The starting design was a 94-residue helical minibinder, directed against a toxin from Gammaproteobacteria (possibly just one domain of that protein).

Target sequence: MSDEVIKFLLKFKQVAASGGIDLVPRPDTIATLNYLGYTKKDLEEILMGLSVTDYCRGPLPDKGRPGELWEFGKNFDGYEVYIKLKVIEVGCSNIAKCISFHISTHPLKYPYKGSLQE

Starting design: NELSEEEANKETIKKLQEIAKEKGIDFDGNLDPESLAKVLKEVVEMWAKKFPEDYTDPNDEKEREQGVKLLILIAKKNPKKFLKIMREILKMLQ

Co-folded model of the target and the binder:
Amino acid sequence: MSDEVIKFLLKFKQVAASGGIDLVPRPDTIATLNYLGYTKKDLEEILMGLSVTDYCRGPLPDKGRPGELWEFGKNFDGYEVYIKLKVIEVGCSNIAKCISFHISTHPLKYPYKGSLQE
Amino acid sequence: NELSEEEANKETIKKLQEIAKEKGIDFDGNLDPESLAKVLKEVVEMWAKKFPEDYTDPNDEKEREQGVKLLILIAKKNPKKFLKIMREILKMLQ
């Protein structure tokens, strides 16, 4: 249920607050940040503000790589943005990664939108 | 500097034309959506090969197709901003 999403978000935000966010610079993420006029600092503030109502899907396996993927969505200036996050262990520390942050080309589904349980 | 920006835009188009030529794609430097989509598919594919860690599955065409669609949308709405974005993408590919 939504408590697993809340646990993930708490972990992601804790890791991000102590070590920052590792942004993966895919062409569509580069394009989205440039098009919307967002800096990396703006991106980090946006990710720190995610809630369970923004959740779309996950956990999902990241083929051939450590860590599970968690998908979110949020609207910015009339654009629906797809967000893909994970937390991985590297040595004795954790890394908060943003794998995707790009304008979506299809509608996203939000299983917990309008839900305030837990 | 406007002159420097014009030179950068010309170089960006030239790099896209070079990619098109190597892959047998007819692209005259006009940002026509049909021919541009073919070139951008190659650019995104080059990215996925160079930086496979950027994708859940670098062999999955679905992720790359979404990226191409977004780049085309931007090129239609704001060609100058599109060229600035492409300049950054192509710089990271070199």

All structures and outcomes described here came from computer prediction, and none was measured at the bench.

The binder met the target with three helices and a loop. Trp47, on helix 2, lay against target Pro25, Arg26, Pro27 and Ile30. The following loop ran past target Val24, Arg26, Lys63, Arg65, Leu69 and Lys84. On helix 3, Glu63 formed salt bridges with target Arg26 and Lys84, while Leu70 and Ile74 rested on the target helix spanning Pro27 to Tyr35. Helix 4 lay along that same helix.

Each mutant was compared with the parent sequence, meaning the best design up to that point. All changes were in the binder.

## Mutant 1: T56D

As a result of T56D, predicted affinity toward the target was lost. In the binder loop, Thr56 had packed against target Leu69 and hydrogen-bonded to Lys84. Aspartate made a salt bridge with that lysine, but gave up the packing and sat near the negatively charged target Asp62. Those costs probably outweighed the new ion pair, and threonine stayed.

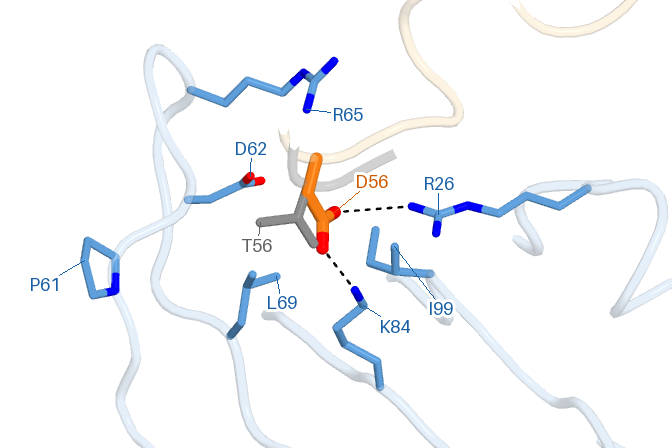
T56D near target Asp62, Leu69 and Lys84, with the old side chain gray, the new one orange and target residues blue. Only one of the repeated predictions is pictured each time, with dashes for its possible hydrogen bonds; the text counts only contacts that most of the models share.

## Mutant 2: E88I

Consider E88I, on helix 4. Relative to the parent sequence, predicted affinity was raised. Both glutamate and isoleucine leaned on target Ile30, so the partner stayed the same while the chemistry changed. A hydrocarbon side chain plausibly suited this nonpolar neighbor better than a carboxylate, which prefers water. E88I was carried forward.

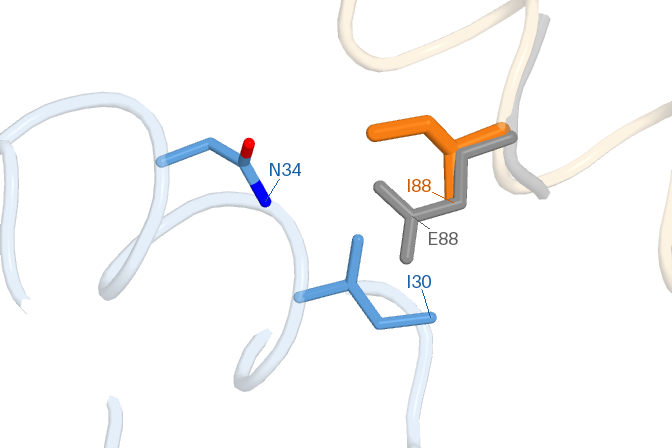
E88I beside target Ile30 and Asn34.

## Mutant 3: Y55F

Here Y55F lowered predicted binding sharply. Loop residue Tyr55 had rested on target Arg26 and made a backbone hydrogen bond to Arg65. The mutant could not be placed reliably on the target. Phenylalanine lacks only the hydroxyl, which suggested that this group mattered, although the known contacts did not show how. Tyr55 was kept.

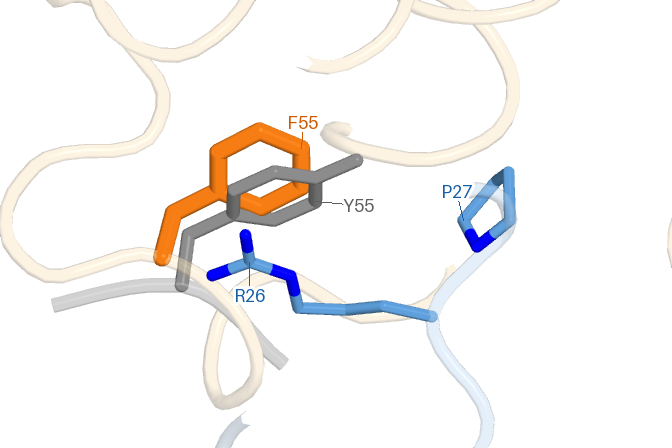
Y55F near target Arg26 and Pro27, with the mutant laid onto the parent's pose.

## Mutant 4: L71R

With L71R, much of the predicted affinity was lost. Leu71, on helix 3, had only grazed target Ala31, yet the arginine mutant had no trustworthy binding arrangement. So light a contact could not explain the result. A long, charged side chain may have crowded the interface or disturbed the binder's own packing. The change was discarded.

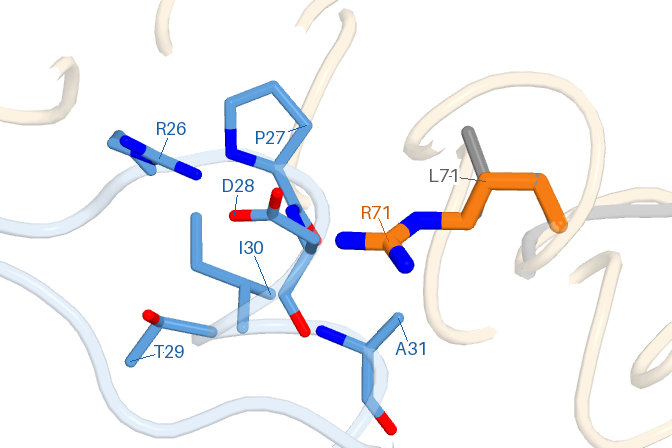
L71R near target Pro27, Asp28 and Ala31, with the mutant superimposed on the parent's pose.

## Mutant 5: E63Y

Next came E63Y, which left computed affinity far below that of the parent sequence. From helix 3, Glu63 had paired with two positive target residues, Arg26 and Lys84. Tyrosine lost both salt bridges and lay against target His102 and Thr105 instead. A neutral ring apparently could not replace a charge serving two partners, so glutamate remained.

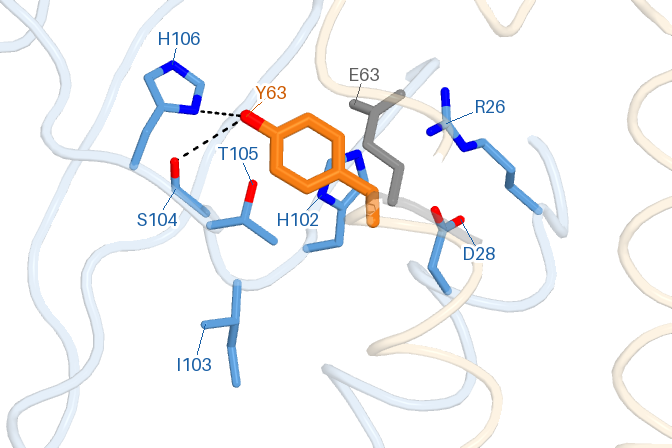
E63Y among target Arg26, His102 and Thr105, with the old binder laid onto the new pose.

## Mutant 6: Q66L

The change Q66L greatly weakened predicted binding. Gln66, on helix 3, had hydrogen-bonded to target His106 in the starting design, but in the parent sequence it merely brushed His102, Thr105 and His106. Leucine packed on Thr105. This polar patch may have favored an amide, though the contacts hardly accounted for so large a drop. Gln66 stayed.

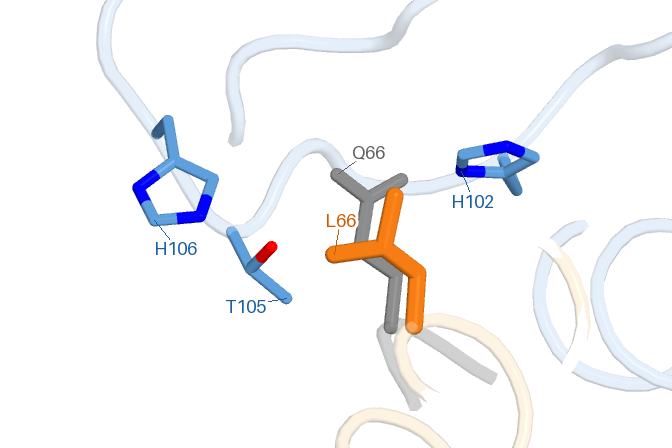
Q66L facing target His102, Thr105 and His106.

## Mutant 7: D54L

As a result of D54L, predicted affinity fell steeply. Loop residue Asp54 had lain against target Val24 and Arg26. Leucine packed on Val24 and Pro25 and made a backbone hydrogen bond to Arg26. Binder Trp47 also gained a hydrogen bond to the Pro25 backbone, and Thr56 gained one to Arg26. These additions did not explain the loss; perhaps leucine was too bulky or nonpolar so near the target backbone. It was dropped.

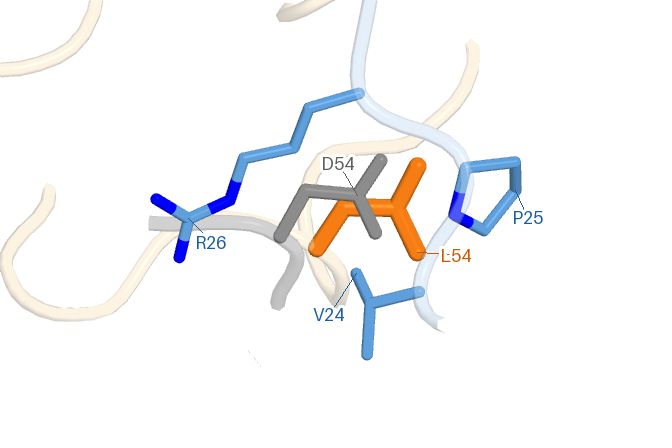
D54L against target Val24, Pro25 and Arg26.

## Mutant 8: K77D

Consider K77D, on helix 3. Modelled affinity was much lower than for the parent sequence. Lys77 had hydrogen-bonded to target Tyr79, whereas the shorter aspartate bonded to Tyr35. Trading one hydrogen bond for another did not obviously explain this, so the reversed charge or shorter reach may have been responsible. Lysine was retained.

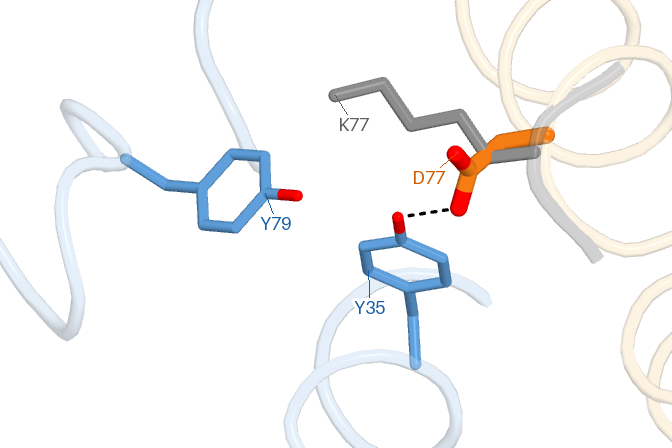
K77D near target Tyr35 and Tyr79.

## Mutant 9: I88G

Here I88G lowered predicted binding by a wide margin. Ile88 had covered target Ile30, but glycine, having no side chain, kept no lasting contact with the target. Glycine also tends to destabilize helices, so the mutant may have lost both a nonpolar surface and some order in helix 4. Isoleucine stayed.

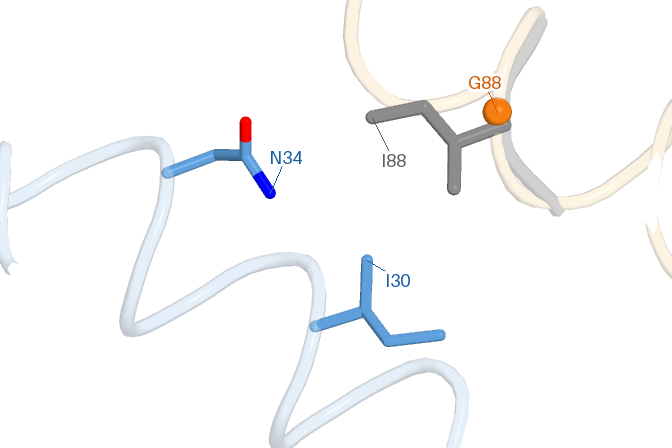
I88G opposite target Ile30 and Asn34.

## Mutant 10: I74W

I74W brought a large loss of predicted affinity. Ile74, on helix 3, had fitted against target Ala31 and Tyr35; tryptophan kept only Tyr35. Elsewhere, binder Glu53 and Gln66 gained packing on target Arg65 and Thr105, respectively, while Trp47 lost its contact with Ile30. The large ring probably did not fit and shifted the interface. The change was set aside.

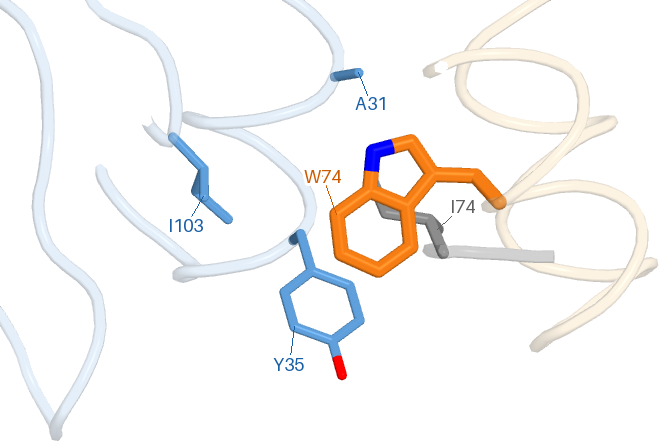
I74W beside target Ala31, Tyr35 and Ile103.

## Mutant 11: D54S

With D54S, computed affinity rose above that of the parent sequence. Aspartate had packed on target Val24 and Arg26. Serine still touched Arg26, made a backbone hydrogen bond to it, and hydrogen-bonded to the Pro25 backbone. Binder Trp47 also bonded to that backbone, while Glu53 gained packing on target Val24 and a salt bridge with Lys97.

The leucine mutant had shared the Arg26 and Trp47 hydrogen bonds, so those alone were not enough. Serine's small size and its own bond to Pro25 were the likelier advantages. D54S joined E88I in the parent sequence.

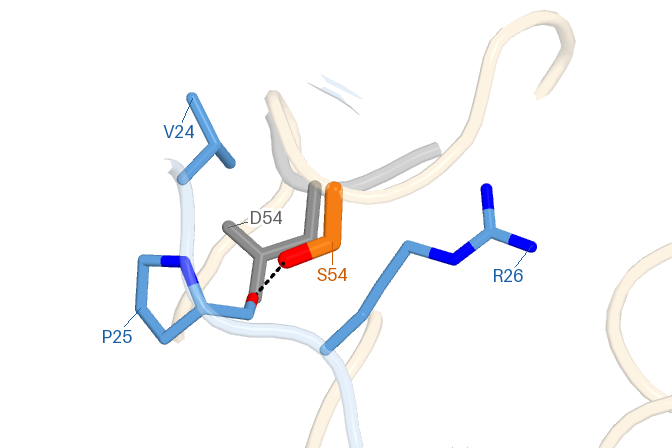
D54S alongside target Val24, Pro25 and Arg26.

## Mutant 12: K69R

The change K69R kept predicted binding about steady. Lys69, on helix 3, had rested on target Thr105, which arginine scarcely reached. The positive charge was preserved, and the loosened contact seemed to matter little. With no clear gain, lysine remained.

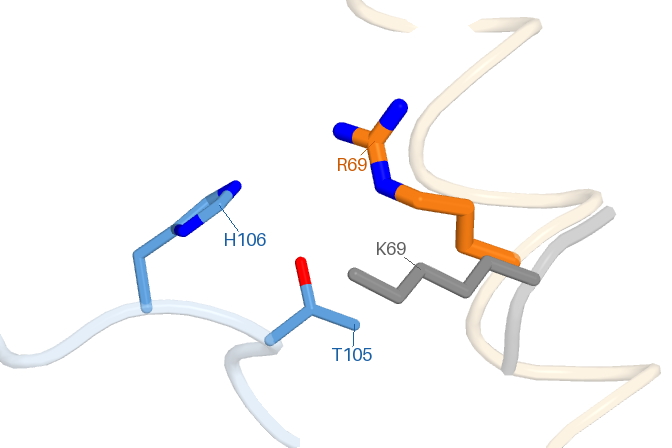
K69R near target Thr105 and His106.

## Mutant 13: K81R

As a result of K81R, predicted affinity was neither gained nor lost. Lys81, on helix 4, had lain against target Tyr35. Arginine kept that packing and added a hydrogen bond to Asn34. Such a bond may only replace one made to water, which could explain the lack of benefit. The change was not adopted.

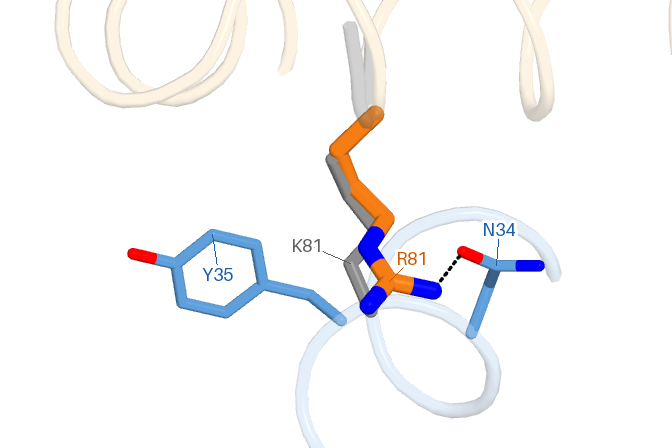
K81R beside target Asn34 and Tyr35.

## Mutant 14: L70H

Consider L70H, on helix 3. Relative to the parent sequence, predicted affinity was greatly lowered. Leu70 had packed on target Asp28 and Ile103. Histidine hydrogen-bonded to Asp28 and touched His102, but left Ile103.

Binder Leu71 gained contact with target Pro27, Met92 moved from Pro25 to Ile30, and Ile88 and Ile89 both lost Ile30. The polar ring seemed to have unsettled the nonpolar packing as far away as helix 4. Leu70 was kept.

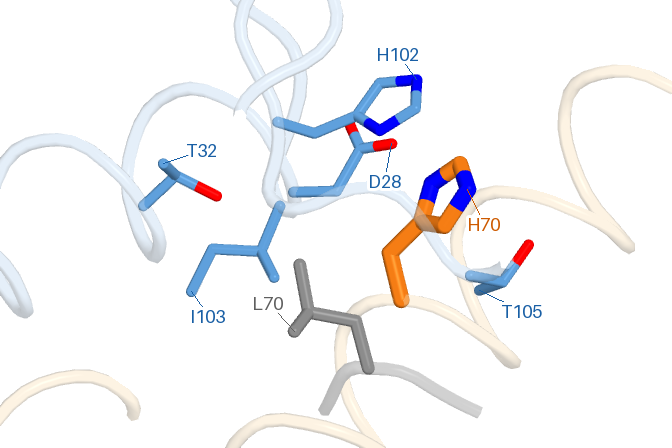
L70H among target Asp28, His102 and Ile103.

## Mutant 15: K77R

Here K77R left modelled binding essentially unchanged. In this parent sequence, Lys77 only skimmed target Tyr35 and Tyr79, and arginine did the same. Together with K77D, this suggested that a long, positive side chain mattered more than any particular hydrogen bond. Lysine stayed.

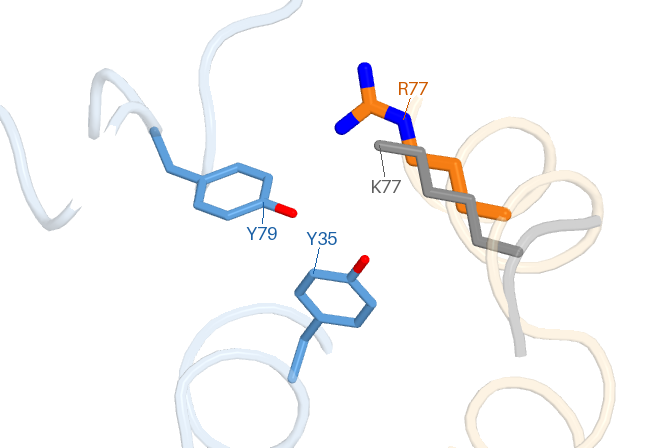
K77R near target Tyr35 and Tyr79.

## Mutant 16: D57L

Through D57L, predicted affinity toward the target was gained. Loop residue Asp57 had formed a salt bridge with target Lys63. Leucine gave this up, packed on Arg65, and used its backbone to hydrogen-bond with Asp62 and with the Lys63 backbone. Binder Glu53 lost its packing on target Val24, and Thr56 lost a backbone hydrogen bond to Arg65.

Leucine's side chain cannot make hydrogen bonds, so it probably helped by settling against the arginine and bringing the two loops into register. D57L was carried forward.

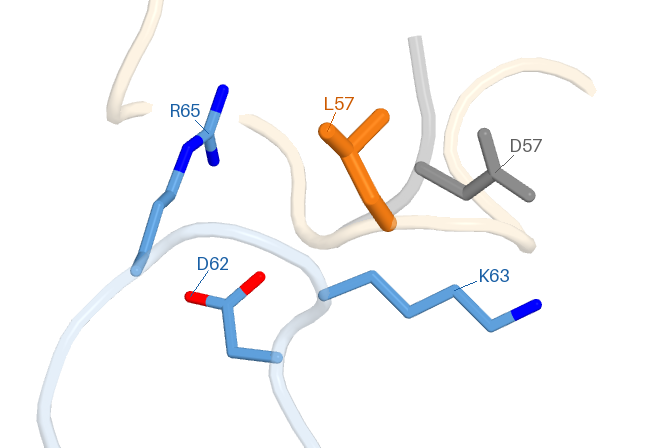
D57L against target Asp62, Lys63 and Arg65.

## Mutant 17: V44L

Next came V44L, on helix 2, for which computed affinity was neither raised nor lowered. Valine had hardly reached target Pro27, and the longer leucine packed against it. Binder Glu63 gained packing on target Arg26 while Ser54 lost it. These small adjustments apparently balanced out, and Val44 remained.

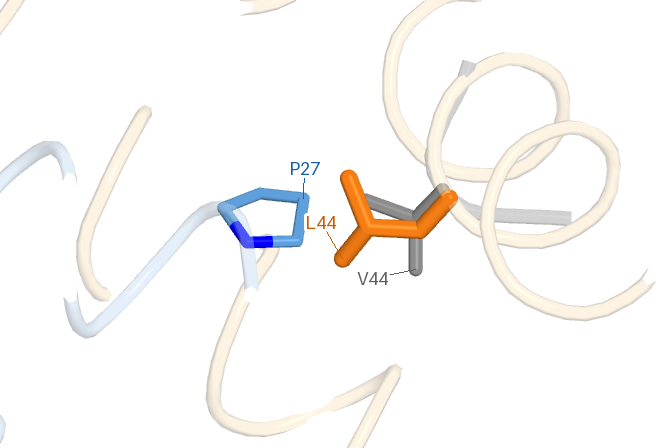
V44L next to target Pro27.

## Mutant 18: I88L

The change I88L held predicted binding at about the same level. Isoleucine had packed on target Ile30, whereas leucine only brushed Ile30 and Asn34. Given the glutamate and glycine results, the position seemed to need a sizable nonpolar side chain more than an exact fit. Ile88 was kept.

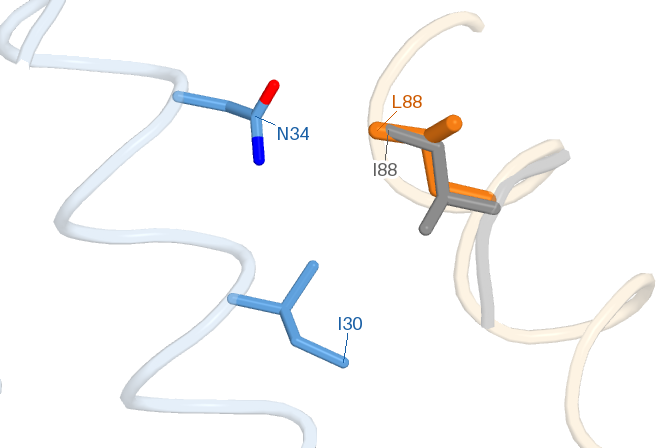
I88L near target Ile30 and Asn34.

## Mutant 19: T56F

As a result of T56F, predicted affinity declined. Thr56 had packed on target Asp62 and Leu69 and hydrogen-bonded to Lys84. Phenylalanine exchanged all three for packing on Arg65. Binder Tyr55 gained contact with target Pro27, but Leu57 lost its backbone hydrogen bonds to Asp62 and Lys63. The ring probably displaced the loop. Like T56D, this pointed to a small, neutral, polar residue, and threonine stayed.

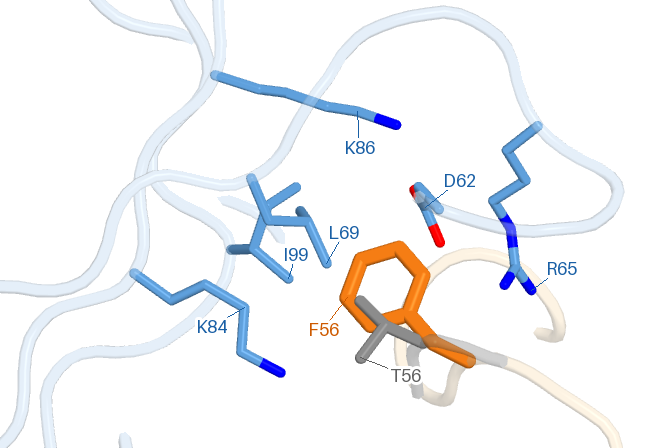
T56F among target Asp62, Arg65, Leu69 and Lys84.

## The resulting design

The best design overall carried D54S/D57L/E88I. Its predicted binding was far better than that of the starting design, and its interface was modelled with confidence.

Final design: NELSEEEANKETIKKLQEIAKEKGIDFDGNLDPESLAKVLKEVVEMWAKKFPESYTLPNDEKEREQGVKLLILIAKKNPKKFLKIMRIILKMLQ

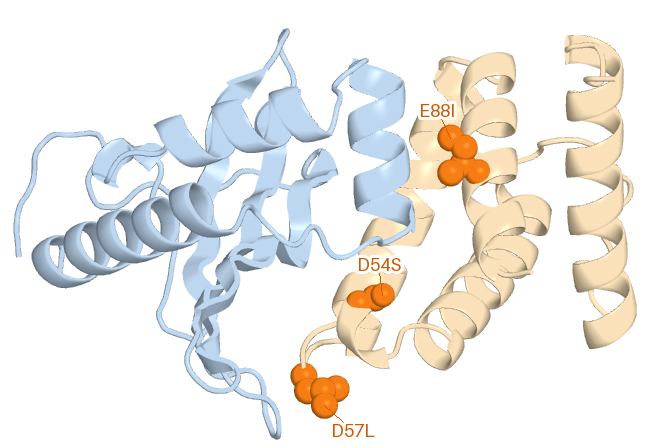
The final complex, with the target pale blue, the binder pale orange and the side chains that differ from the start as orange spheres.

## What the target asked of a binder

Along the target helix, the predictions favored medium-sized nonpolar side chains: Leu70 against target Asp28 and Ile103, Ile74 against Ala31 and Tyr35, and isoleucine or leucine at 88 near Ile30. Binder Trp47, Ile85, Ile89 and Met92 completed this surface, although they were never varied.

In the binder loop, the predictions favored a close fit with backbone hydrogen bonds. That meant small, polar Ser54 beside target Pro25 and Arg26, Tyr55 with its hydroxyl intact, Thr56 by Leu69 and Lys84, and Leu57 against Arg65. On helix 3, they favored a negative charge at 63 for target Arg26 and Lys84, glutamine at 66, and lysine or arginine at 77. Conservative changes at 44, 69 and 81 made little difference.

The predictions argued against added bulk at 54, 56 and 74, aspartate at 56 or 77, histidine at 70, arginine at 71, leucine at 66, glycine at 88, and removing the charge at 63. A new hydrogen bond or salt bridge did not by itself promise stronger predicted binding, especially when it came at the expense of existing packing.